# Nanobody mutations against RimM

The target is the PRC barrel domain of ribosome maturation factor RimM from Methylobacterium nodulans.

Target sequence: DEDEFFSADLIGLAVVDAAGTRLGTIRAVPNYGGGDLLEIEPTGGGAAALLPFTRAFVPKVDIAAREVTIDPPDDL

Starting nanobody, numbered sequentially along the chain: QLQLVESGGGLVQAGGSMRLSCAASGTISNNAMGWHRQAPGKQRELVAKIFIDSTSYDDSVKGRFTISRDNTKNTVYLQMNSLKVEDTAVYYCAARILVRGSPLYWGQGTQVTVSS

Every structure and binding outcome here comes from computation, not from measurement.

## Candidate 1

What does mutating the binder's serine 29 to isoleucine do?

Predicted binding is about the same, so the parent sequence stays. This CDR1 serine only grazes target Ala47, and isoleucine adds just a glancing contact with Ala48.

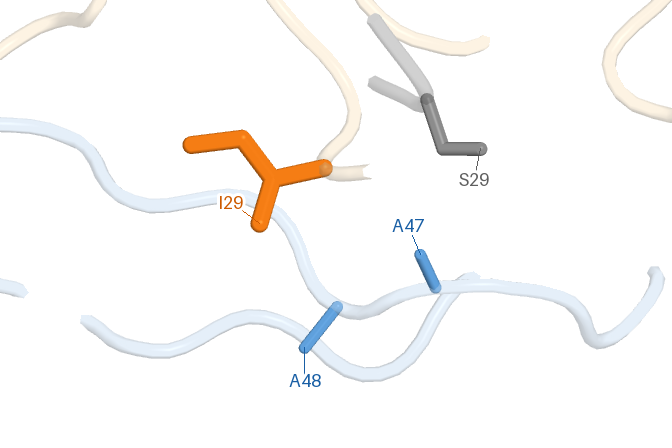
Serine 29 (gray) to isoleucine (orange), with target Ala47 and Ala48 (blue). These views use one predicted model apiece and draw its polar contacts as dashes; the text goes by what most predictions agree on, which may be fewer bonds.

## Candidate 2

What follows from asparagine 30 to serine plus alanine 32 to valine, both in CDR1?

This candidate is predicted to bind better and becomes the parent sequence. Asn30 hydrogen-bonds to the target backbone at Ala47, whereas Ser30 bonds at Leu50. Val32 rests against target Pro73 and Leu76, which alanine hardly reaches. Either mutation could supply the gain.

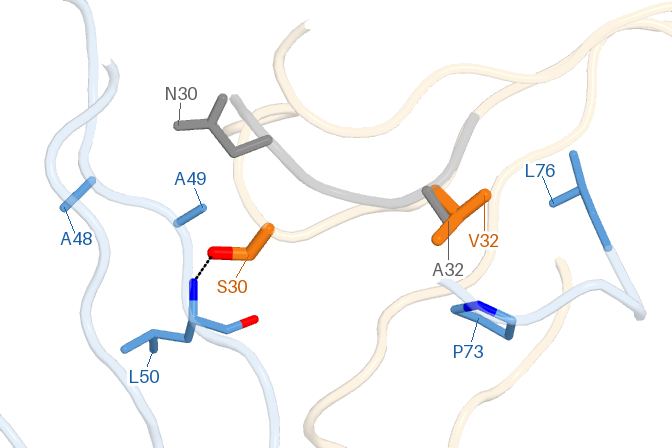
Asparagine 30 to serine and alanine 32 to valine, with target Leu50, Pro73 and Leu76.

## Candidate 3

How does lysine 49 to asparagine, in CDR2, fare?

The prediction hardly moves, and Lys49 stays. Asparagine trades a salt bridge to target Asp74 and a bond to Pro73's backbone for a bond to Asp74's backbone and contact with Leu76. The salt bridge therefore seems dispensable.

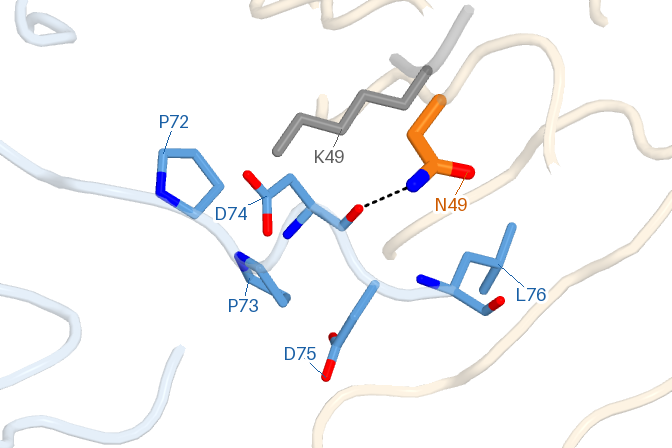
Lysine 49 to asparagine, with target Pro73, Asp74 and Leu76.

## Candidate 4

What about serine 30 to alanine with arginine 96 to lysine?

The pair is predicted to bind worse. Alanine lacks the hydroxyl that bonds to target Leu50, although binder Asn31 picks up that backbone contact. In CDR3, Lys96 forms a salt bridge with target Asp75, replacing arginine's backbone bond and packing there. The two effects cannot be separated.

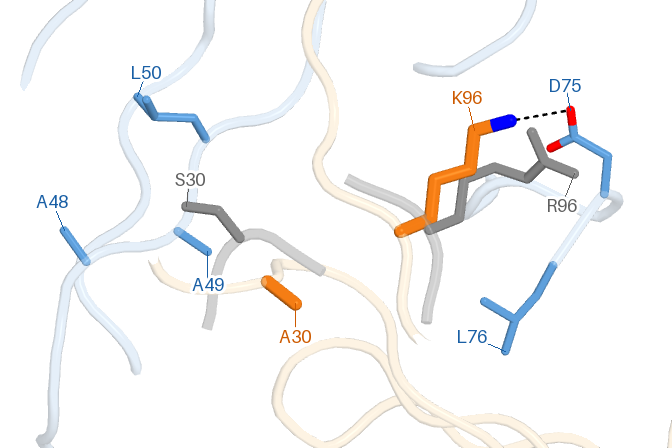
Serine 30 to alanine and arginine 96 to lysine, with target Leu50 and Asp75.

## Candidate 5

How do serine 30 to isoleucine and leucine 104 to valine affect binding?

Predicted binding is worse. Ile30 has no lasting hold on the target, while Val104 in CDR3 still meets target Leu76. The lost serine bond is a plausible cause, though the smaller residue at 104 may contribute.

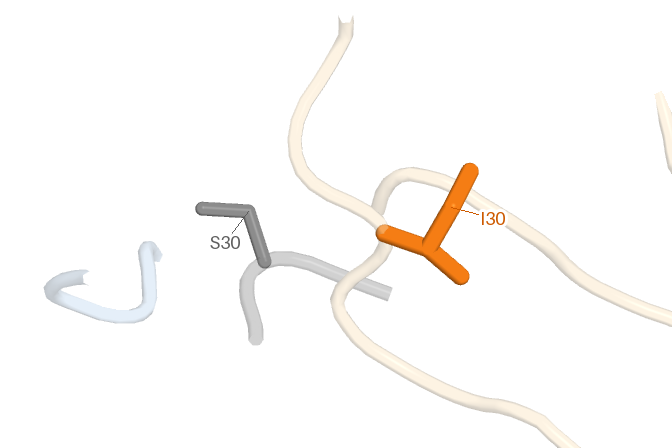
Serine 30 to isoleucine, with no target residue near enough to draw.

## Candidate 6

What happens with serine 30 to asparagine and isoleucine 97 to serine?

The candidate is predicted to match the parent sequence, which stays. Asn30 now bonds to target Leu50's backbone, suggesting that another small polar residue can serve. Neither residue at CDR3 position 97 steadily engages the target.

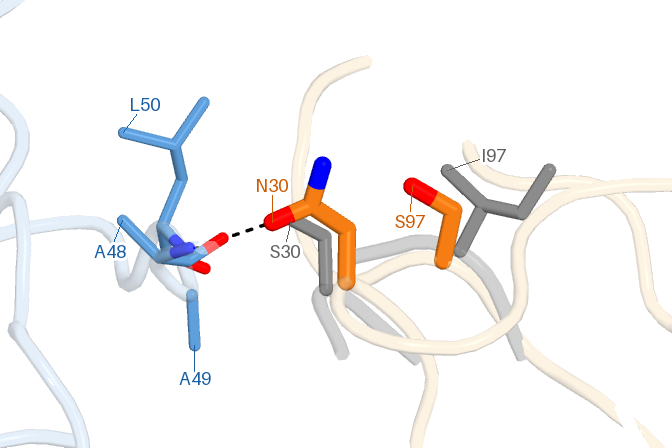
Serine 30 to asparagine and isoleucine 97 to serine, with target Ala48, Ala49 and Leu50.

## Candidate 7

What comes of alanine 95 to valine and arginine 96 to tyrosine in CDR3?

This design is predicted to bind far worse. In the parent sequence, Ala95 brushes target Leu76 and Arg96 bonds to Asp75's backbone. The mutant cannot be reliably placed on the target, so blaming lost charge or added bulk is conjecture.

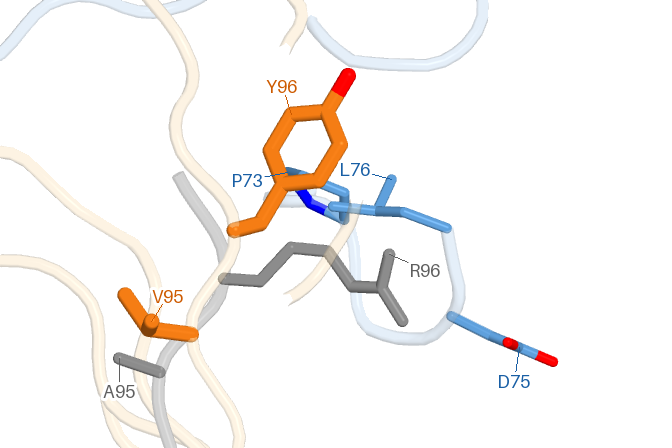
Alanine 95 to valine and arginine 96 to tyrosine, with target Pro73, Asp75 and Leu76.

## Candidate 8

How does serine 30 to leucine combine with isoleucine 52 to methionine?

Modelled binding is far worse. Met52 in CDR2 covers the same hydrophobic target patch as isoleucine: Leu23, Ile40, Pro42 and Ala49. Leu30 loses the bond to target Leu50, and binder Arg96 lets go of target Asp75. Those losses may explain the drop, but methionine could also fit less well.

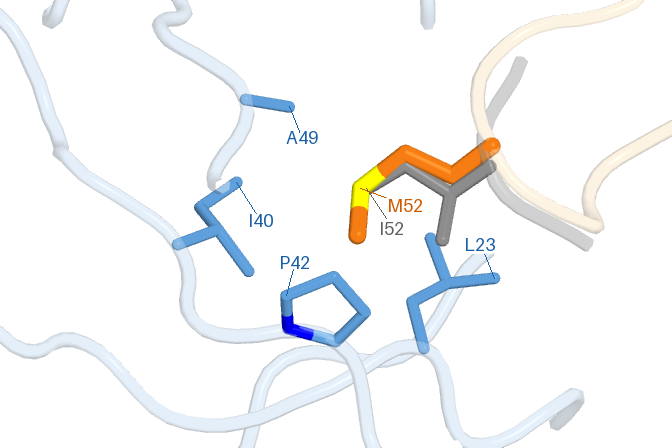
Isoleucine 52 to methionine, with target Leu23, Ile40, Pro42 and Ala49.

## Candidate 9

Does valine 99 to aspartate, in CDR3, make a difference?

Little change is predicted, and valine stays. Aspartate keeps contact with target Leu50 but loses Leu37, while binder Arg100 gains contact with target Tyr32. This position apparently need not be hydrophobic.

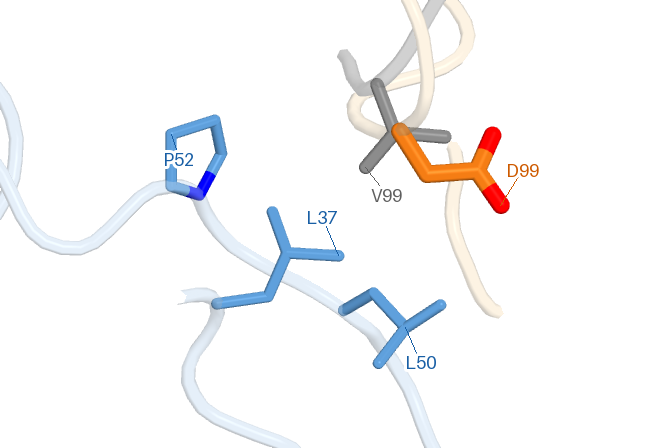
Valine 99 to aspartate, with target Leu37, Leu50 and Pro52.

## Candidate 10

What does serine 30 to valine do alone?

The nanobody is predicted to bind worse. Valine's side chain cannot hydrogen-bond to target Leu50, and binder Asn31 takes over that bond, while Arg96 loses its packing against target Asp75. This single mutation supports the inference that position 30 prefers a small polar residue.

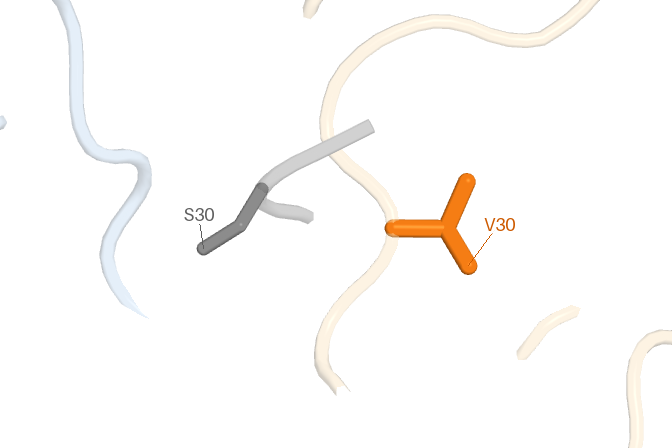
Serine 30 to valine, with no target residue close enough to show.

## Candidate 11

What is the effect of serine 54 to lysine in CDR2?

Predicted binding becomes far worse. Serine hydrogen-bonds to target Asp17 and lies against Leu23. Lysine keeps the Leu23 contact and forms a salt bridge with Asp17, but binder Lys49 loses its bond to target Pro73. The long side chain may disturb a snug fit despite its complementary charge.

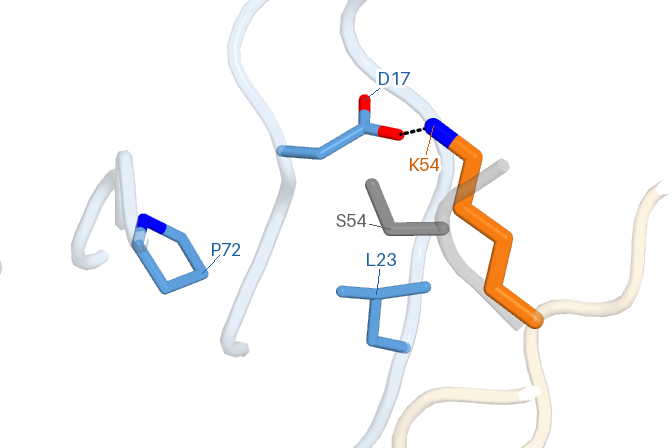
Serine 54 to lysine, with target Asp17, Leu23 and Pro72.

## Candidate 12

How do serine 29 to aspartate and valine 32 to leucine fare?

They leave predicted binding roughly level and are not kept. Asp29 gives up serine's bond to target Ala48's backbone, while Leu32 preserves valine's contacts with target Pro73 and Leu76. Position 32 seems to tolerate a larger aliphatic residue.

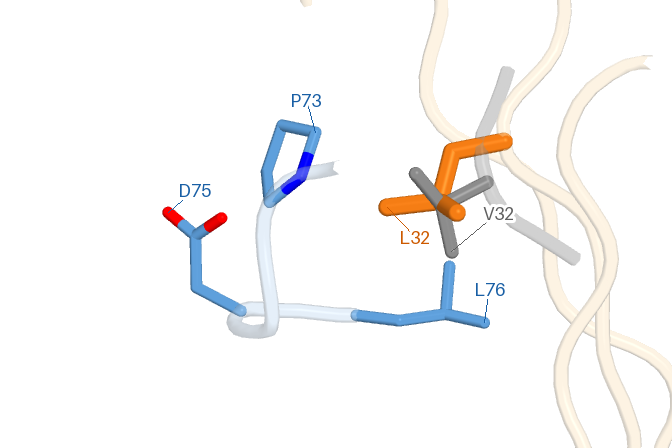
Valine 32 to leucine, with target Pro73, Asp75 and Leu76.

## Candidate 13

What results from leucine 98 to valine in CDR3?

The mutant is predicted to bind better and becomes the parent sequence. Leucine contacts target Pro73, whereas valine also meets Pro52 and Phe57. The shorter, branched side chain probably nestles more closely among these nonpolar rings.

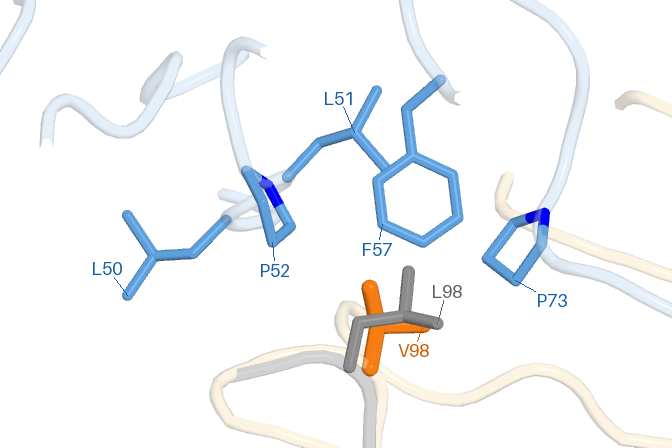
Leucine 98 to valine, with target Pro52, Phe57 and Pro73.

## Candidate 14

What about lysine 49 to tryptophan?

It is predicted to bind far worse. Lysine only skims target Pro73, Asp74 and Leu76 in this parent sequence. Tryptophan leans on target Pro72, but CDR1 loses contacts with target Ala47 and Pro73. Since asparagine is tolerated here, bulk is a likelier cause than lost charge.

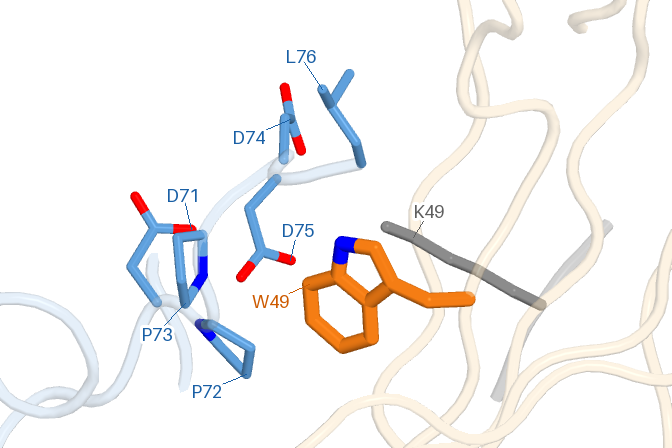
Lysine 49 to tryptophan, with target Asp71 through Leu76.

## Candidate 15

How does serine 54 to tyrosine fare?

This candidate is predicted to bind far worse. Tyrosine touches target Asp17, Leu23 and Pro72 and hydrogen-bonds to Asp71, but forfeits serine's bond to Asp17. Together with the lysine result, this suggests that small size matters more here than extra contacts.

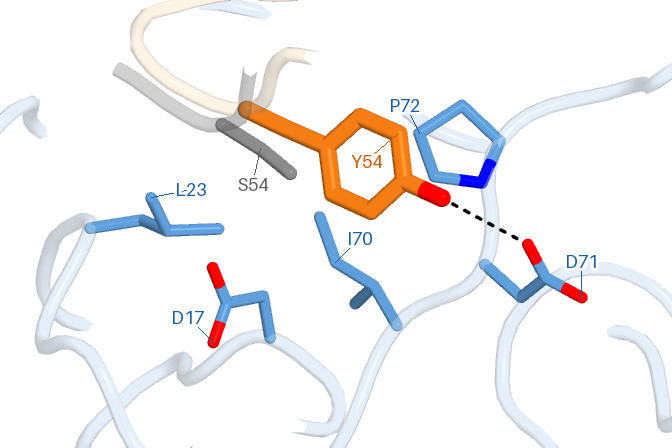
Serine 54 to tyrosine, with target Asp17, Leu23, Asp71 and Pro72.

## Candidate 16

What do aspartate 53 to glutamate and serine 102 to aspartate change?

Computed binding is essentially unchanged, so neither is kept. Both acids at CDR2 position 53 merely graze target Thr21 and Leu23, and CDR3 position 102 makes no lasting contact either way. Both sites appear peripheral.

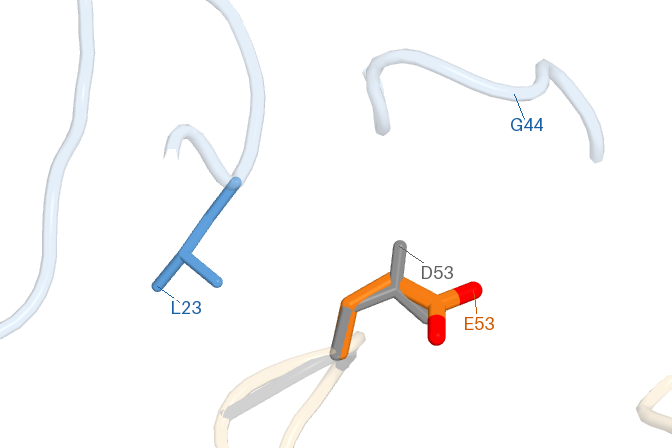
Aspartate 53 to glutamate, with target Leu23 and Gly44.

## Candidate 17

What follows from methionine 33 to valine with leucine 104 to isoleucine?

The pair is predicted to bind better and is kept. Before and after, CDR1 position 33 lightly touches target Leu76 and position 104 sits against it. Binder Leu46 and Val99 actually lose some packing, so the contacts do not explain the gain, and neither mutation can take sole credit.

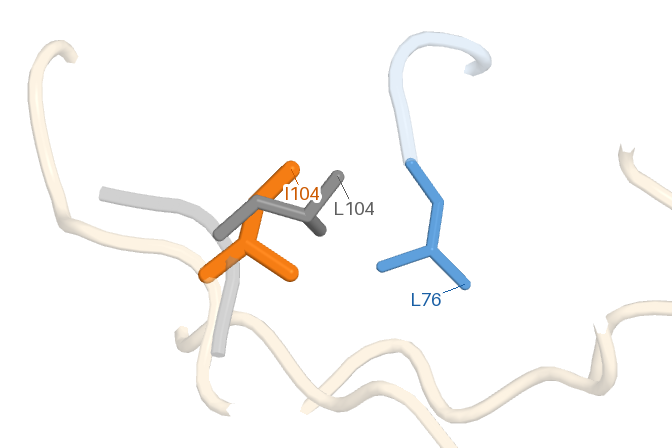
Leucine 104 to isoleucine, with target Leu76.

## The final design and the target's preferences

Candidate 17 is the best design and is predicted to bind far better than the start. Its mutations introduce Ser30, Val32, Val33, Val98 and Ile104.

Final sequence: QLQLVESGGGLVQAGGSMRLSCAASGTISSNVVGWHRQAPGKQRELVAKIFIDSTSYDDSVKGRFTISRDNTKNTVYLQMNSLKVEDTAVYYCAARIVVRGSPIYWGQGTQVTVSS

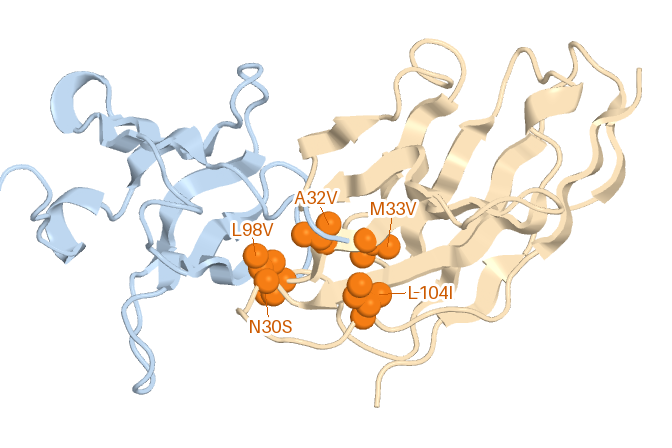
The final complex, with the target pale blue, the binder pale orange and the mutated side chains as orange spheres.

The predictions favor nonpolar side chains on the target's hydrophobic patches. Binder Val98 meets target Leu51, Phe57 and Pro73, while binder Val32 and Ile104 join His36 and Ala94 around target Leu76. In CDR2, Phe51 lies against target Leu51, Ile70 and Pro72, and Ile52 covers the patch around target Leu23 and Ile40.

They also favor small polar residues at binder positions 30 and 54, bonding to target Leu50's backbone and Asp17 respectively. Binder Arg96 holds target Asp75 and seems worth retaining, although it is never mutated alone. Position 49 accepts lysine or asparagine beside target Asp74.

The predictions argue against nonpolar residues at 30, long or bulky ones at 54, and tryptophan at 49, even where a larger side chain offers a new salt bridge or additional contacts.